The target is the proteinase inhibitor I42 chagasin domain-containing protein from Chloroflexales.

Target sequence: MVVTLPPASPEVTLAVGQVIRLIPPQDAAGWNISYSDDILTMLTAADQVDHPGDTGWQLRAIRPGQTDAMVTSRPEPCPTSQPCSPPVMQFTLSVIVRT

Starting nanobody (VHH), numbered sequentially along the chain: QVQLVESGGGLVQAGGSLRLSCAASGRTSRIQLMGWFRQAPGKEREIVGAIFWKTGVTYYADSVRGRVTISRDYAQNTVYLQMNSLKPEDTAVYYCAASENRFIMNPEREEEYDYWGQGTQVTVSS

Modelled complex:
Amino acid sequence: MVVTLPPASPEVTLAVGQVIRLIPPQDAAGWNISYSDDILTMLTAADQVDHPGDTGWQLRAIRPGQTDAMVTSRPEPCPTSQPCSPPVMQFTLSVIVRT
Amino acid sequence: QVQLVESGGGLVQAGGSLRLSCAASGRTSRIQLMGWFRQAPGKEREIVGAIFWKTGVTYYADSVRGRVTISRDYAQNTVYLQMNSLKPEDTAVYYCAASENRFIMNPEREEEYDYWGQGTQVTVSS
């Protein structure tokens, strides 16, 4: 399953063993992602998790239950010669895993 | 429902500092974002800054960057706005706002916020 953030629905349902791919907006480069590692496991390589690009994150459902997958863009430093305040984005997706 | 109560407003001299507080009560478990806005006389209400509730990530408007700090007390459901190096143009009614939106694209937009406090007056004299 491929989900482009922000998705049309705040909830998705997976079967155990199913993989979801979350693709963030490309106007921010750095991201934090959190979820329950009892419910989902990260398949994306550890050195790519903070900067997933247009590939996004791949997560496998490993146990029935529910977790929020919370995705937050990192603040970018502003150039010293120009004021800037890039928006900080946050997406909270409810992931339901069924048997 | 969420209720927001601002406090800490008042009169302060230019160059001074002031700390505003906003206490949230009611069904606060769904809050995703807390914001501070201000409205000067004759002007549109504008963002000052915001904090994402669970992560503590902050956003600041360019006009106040380097002079304000937003912090939270997660246990007391309270957000703070520390303002330093205050200027007469900082004179405004300051509003606390809260969002339950699960998809936040821009913390500057008032439409991101579901609940609003009544505001607290800050007056900076020269």

All structures here are computed, so every effect on binding is a prediction rather than a measurement.

The first mutant carries F103V in the binder's CDR3, where the phenylalanine lies against target P6, P7, S9, P10 and F91. Predicted affinity is essentially unchanged, and the starting design remains the current lead. Valine keeps only target P6 and F91, and binder R102 loses one hydrogen bond to the backbone of target T92. The ring's longer reach apparently adds little.

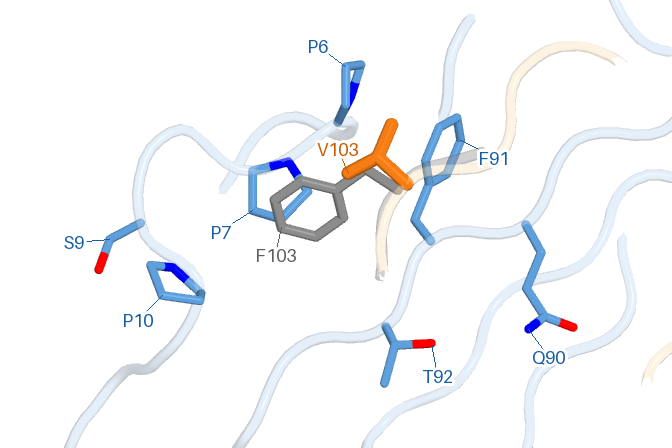
F103V beside target P6, P7, S9, P10 and F91, with the old side chain gray, the new one orange and target residues blue. Dashes in these pictures mark polar contacts in a single prediction; the text counts only contacts that most of the models share.

Y59L replaces a CDR2 tyrosine that only grazes target S85, P86 and V88. The predicted effect is neutral, and the mutation is not kept. Leucine rests on target V88, while binder M105 gains contact with target M89. These added hydrophobic contacts seem too minor to matter.

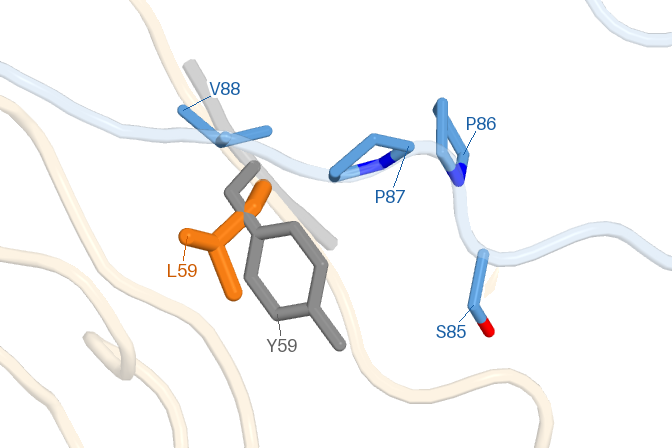
Y59L with target S85, P86, P87 and V88.

Next door in CDR2, T58I changes a threonine at the edge of contact with target P75. Predicted affinity holds steady, so the current lead stays. Isoleucine makes no lasting contact with the target, which suggests that this position is peripheral.

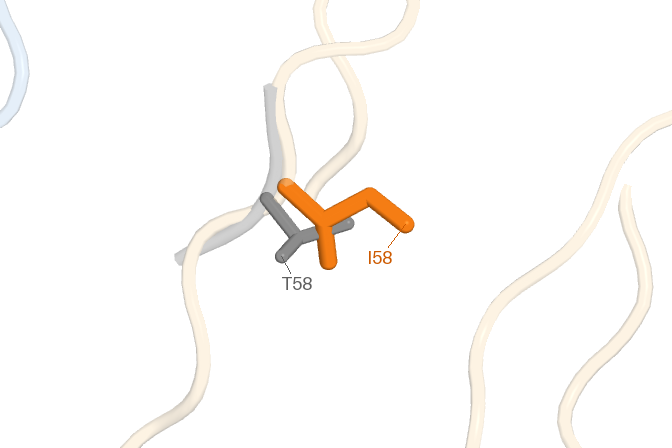
T58I, with no target residue near enough to draw.

P107V alters a CDR3 proline that sits against target V88. The mutation is predicted to stabilize the complex greatly, and this mutant becomes the current lead. Valine preserves the packing and adds a backbone-to-backbone hydrogen bond with target V88. Proline has no amide hydrogen to donate, so replacing it probably lets the loop pair with the target's main chain while keeping a compact hydrophobic side chain.

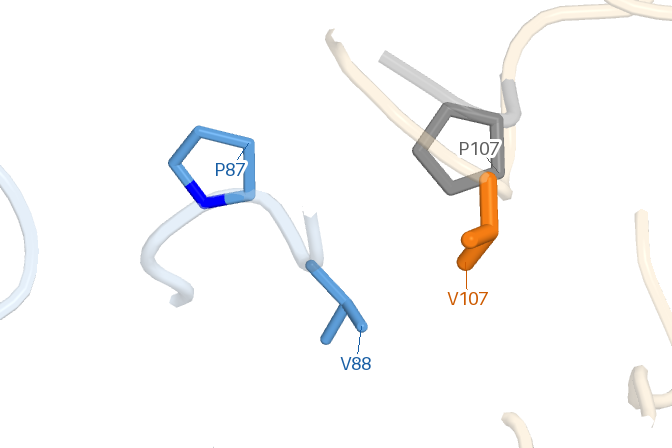
P107V beside target P87 and V88.

In CDR3, I104M swaps an isoleucine whose backbone hydrogen-bonds to that of target Q90. Predicted affinity falls sharply, and isoleucine stays. Methionine makes the same bond, so the contacts do not explain the loss. One possibility is that isoleucine, branched at its β-carbon, favors an extended backbone that the more flexible methionine supports less well.

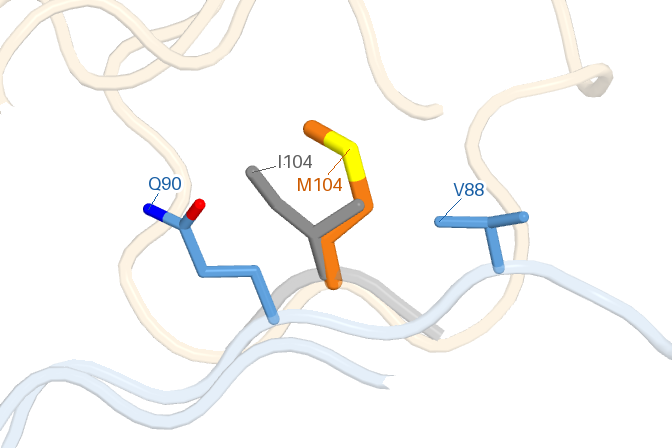
I104M with target V88 and Q90.

V57I enlarges a CDR2 valine that has no persistent target contact in the current lead. The predicted effect is positive, and the mutation is carried forward alongside P107V. Isoleucine reaches target N32 and T72. Its extra carbon likely closes a small gap over these strand residues.

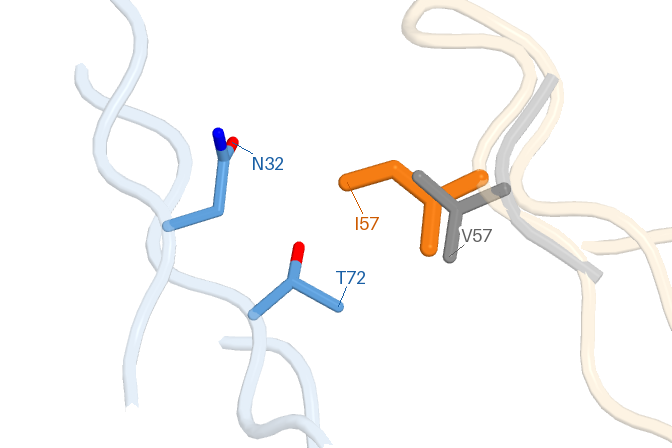
V57I beside target N32 and T72.

The next mutant combines Q32R in CDR1 with N106A in CDR3. Binder Q32 hydrogen-bonds to target T92, and binder N106 leans on target P87. Together the mutations are predicted to destabilize the complex severely, and neither is kept. Arginine merely brushes target Q90 and T92, and alanine has only glancing contact with target P87 and V88. The lost hydrogen bond, the lost packing or both could be responsible.

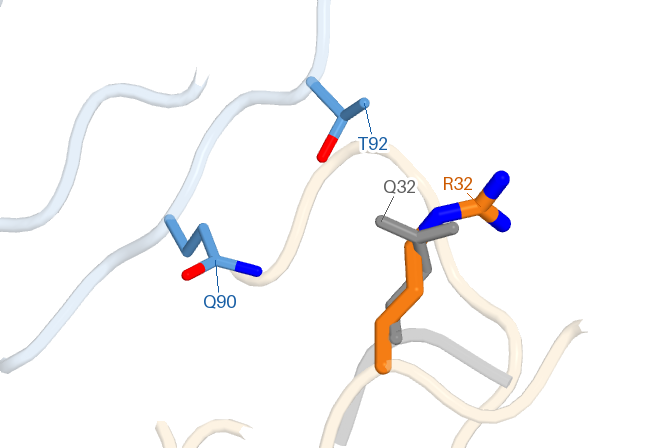
Q32R with target Q90 and T92.

R102G removes a CDR3 side chain that forms a salt bridge with target D68 and lies against target T92, with which the residue also shares a backbone hydrogen bond. Predicted affinity falls, leaving the current lead in place. Only the backbone bond survives. The cost may come from losing the side-chain contacts with nothing to replace them, or from glycine loosening the loop.

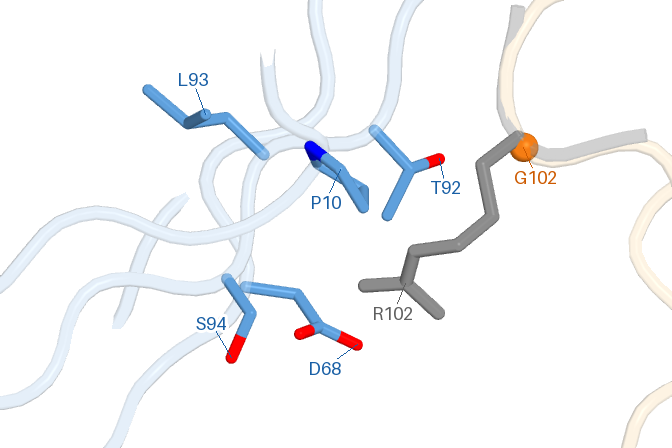
R102G among target P10, D68, T92, L93 and S94.

F52Q puts a polar amide in place of a CDR2 ring that covers target T72, V88 and Q90. The predicted effect is strongly negative, so phenylalanine is retained. Glutamine touches target M70 and Q90 and hydrogen-bonds to target T72 and Q90, while binder Q32 gains a backbone hydrogen bond to target Q90. New hydrogen bonds must repay the cost of stripping water from polar groups, and these probably cannot make up for a broad nonpolar ring.

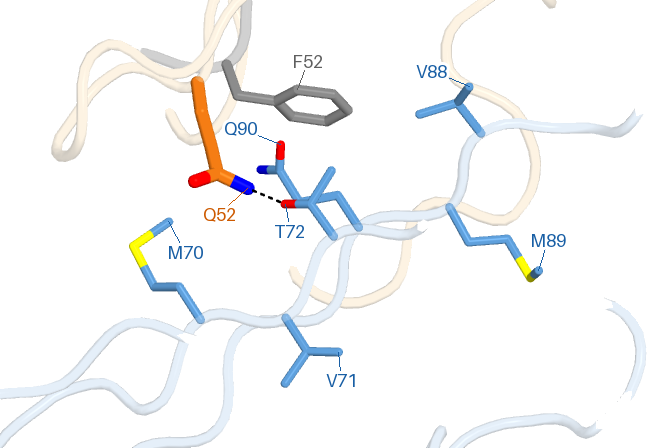
F52Q with target M70, T72, V88 and Q90.

Another mutant pairs L33A in CDR1 with F103V in CDR3. Binder L33 has no regular contact with the target, whereas binder F103 touches target P6, P7, P10 and F91. Predicted affinity rises, and both mutations join the current lead. Alanine also stays clear of the target, and valine keeps target P6 and F91, so no new contact accounts for the gain. F103V alone is neutral in the starting design, which hints at an indirect role for L33A, but the background has changed and L33A is not tested separately.

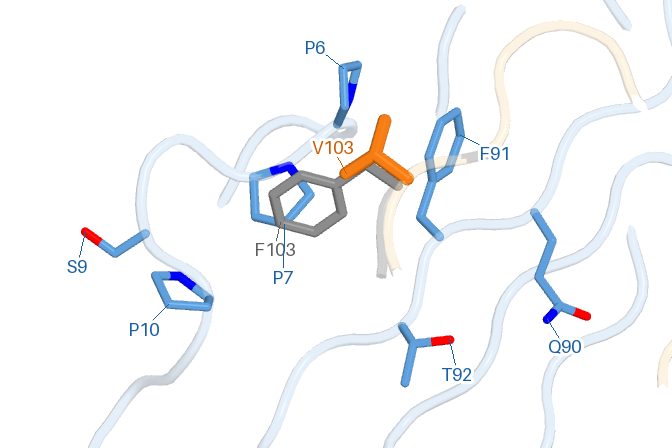
F103V near target P6, P7, P10 and F91.

N106F places an aromatic ring where the CDR3 asparagine meets target P87. This is predicted to destabilize the complex markedly, and it is dropped. Phenylalanine still rests on target P87, leaving no clear explanation in the contacts. The loop may need a small polar residue here to hold its shape.

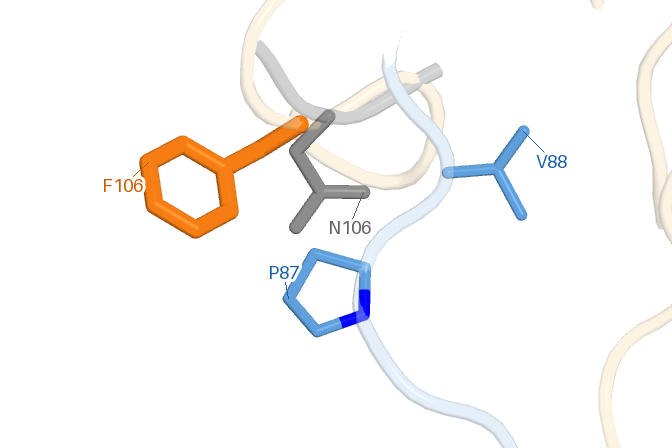
N106F beside target P87 and V88.

I104R brings a long, charged side chain to the CDR3 position whose backbone pairs with target Q90. Predicted affinity falls steeply, and the current lead is unchanged. Arginine lies against target M89 and F91, but the backbone bond is gone. Binder V103 trades target P6 for P7 and P10 and gains a backbone bond with target T92, while binder R102 loses its salt bridge to target D68 and its packing on T92. The loop appears to slip along the target strand into a poorer alignment.

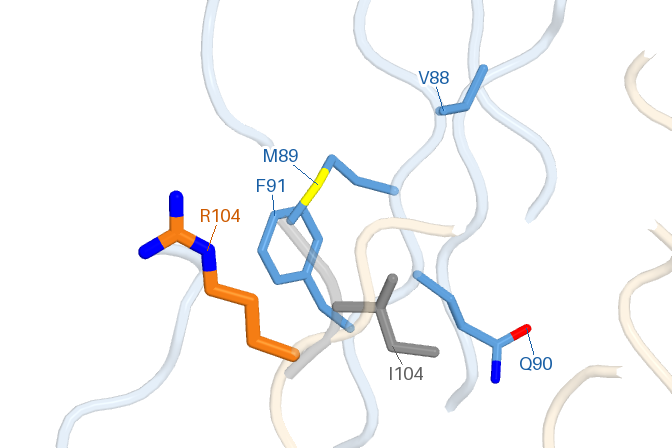
I104R with target V88, M89, Q90 and F91.

At the same position, I104Y substitutes an aromatic residue for the isoleucine bonded to the backbone of target Q90. The predicted effect is large and negative, and the mutant is set aside. It cannot be placed reliably on the target, so there are no contacts to interpret. Methionine, arginine and tyrosine are all longer than isoleucine and lack its β-branch, which supports the idea that its shape helps position CDR3.

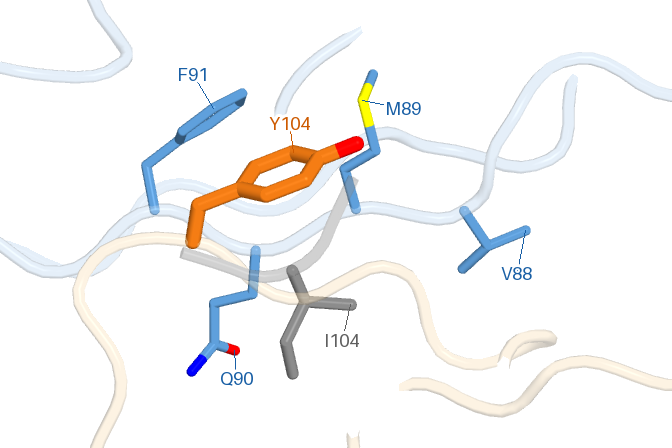
I104Y near target V88, M89, Q90 and F91.

R102N shortens and neutralizes the CDR3 arginine that pairs with the charge of target D68 and meets target T92 through both packing and a backbone bond. Predicted affinity hardly moves, and arginine stays. Asparagine keeps only the backbone bond, as glycine does, but now binder K54 forms a salt bridge with target D68. That replacement, or a backbone less flexible than glycine's, may explain why asparagine is tolerated.

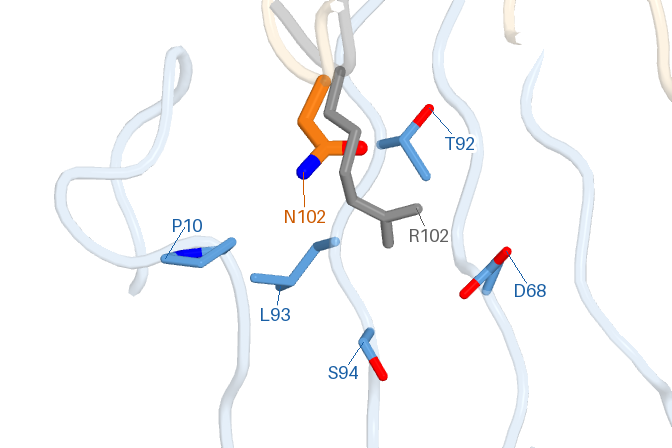
R102N among target P10, D68, T92, L93 and S94.

F52E introduces a negative charge where the CDR2 phenylalanine contacts target T72, V88 and Q90. The mutation is predicted to destabilize the complex greatly and is not adopted. No dependable bound arrangement emerges. Taken with the glutamine result, this suggests that the patch favors a nonpolar partner, and burying a carboxylate there would be costly.

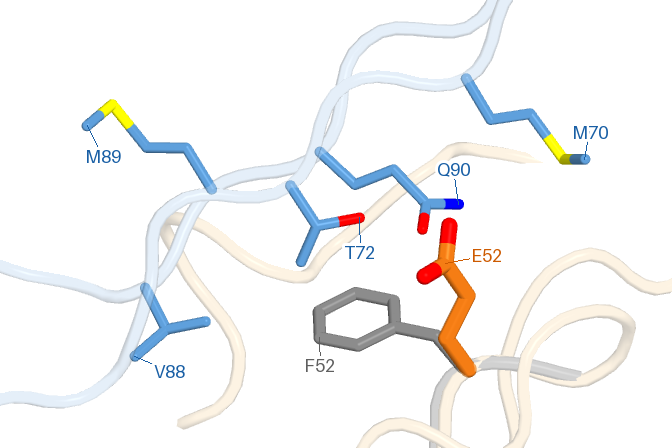
F52E overlaid on the current lead's pose, with target M70, T72, V88, M89 and Q90.

N101P and V103W change CDR3 together. Binder N101 has no sustained target contact, and binder V103 sits on target P6 and F91. Predicted affinity falls far below that of the current lead, and both mutations are discarded. Proline makes no stable contact either, while tryptophan spreads over target P7, A8, S9 and P10 and forms a backbone bond with target T92. Binder I104 now touches target P6 and F91, and binder M105 pairs with the backbone of target Q90. Binder R102 loses its salt bridge to target D68 and its backbone bond to T92, and binder T55 leaves target M70. The loop seems to have shifted by one residue, though either mutation could be the cause.

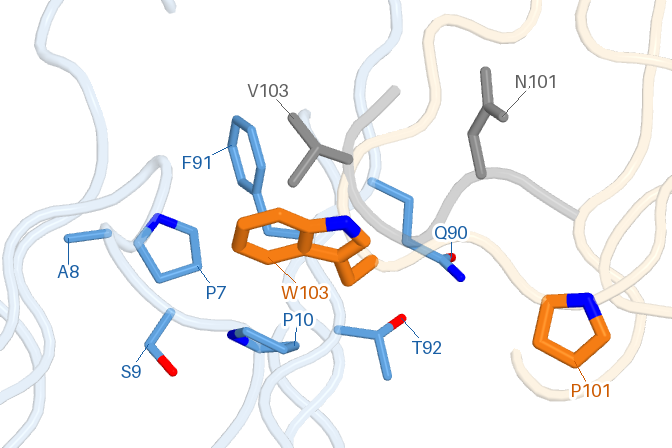
V103W and N101P with target P7, A8, S9, P10, Q90, F91 and T92.

The best design overall carries L33A, V57I, F103V and P107V. Its predicted affinity is far above that of the starting nanobody, and its interface is modeled with confidence.

Final sequence: QVQLVESGGGLVQAGGSLRLSCAASGRTSRIQAMGWFRQAPGKEREIVGAIFWKTGITYYADSVRGRVTISRDYAQNTVYLQMNSLKPEDTAVYYCAASENRVIMNVEREEEYDYWGQGTQVTVSS

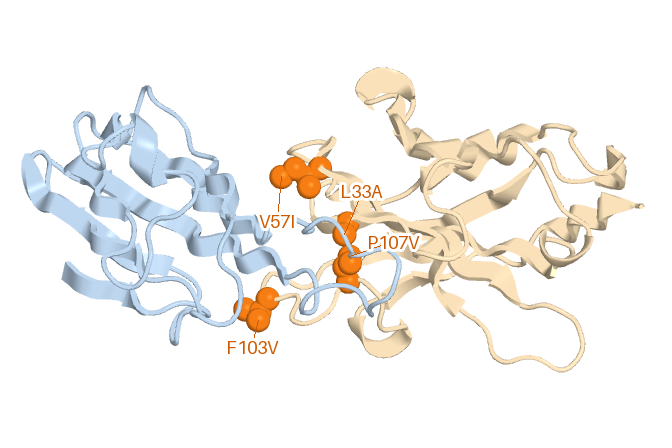
The whole final complex, with the target pale blue, the binder pale orange and side chains that differ from the start as orange spheres.

The predictions favor a binder whose CDR3 runs along target residues 88 to 92, with backbone bonds from binder R102, I104 and V107 to target T92, Q90 and V88, respectively. In that loop they favor valine over proline at 107, isoleucine at 104 and asparagine at 106. Valine suffices at 103, joining binder M105 against target F91. Binder position 102 accepts arginine or asparagine, and in both cases target D68 has a positively charged partner.

Outside CDR3, the favored binder has phenylalanine at 52 over target T72, V88 and Q90, and isoleucine at 57 reaching target N32 and T72. It keeps binder K54 and T55 on target M70, and binder Q32 bonded to target T92. Alanine at binder position 33 is supported only in combination with V103.

The predictions argue against glutamine or glutamate at binder position 52, longer side chains at 104, phenylalanine at 106 and glycine at 102, as well as the pairs Q32R with N106A and N101P with V103W. Extra contacts appear to be a poor trade when they come with a shift in CDR3's backbone pairing.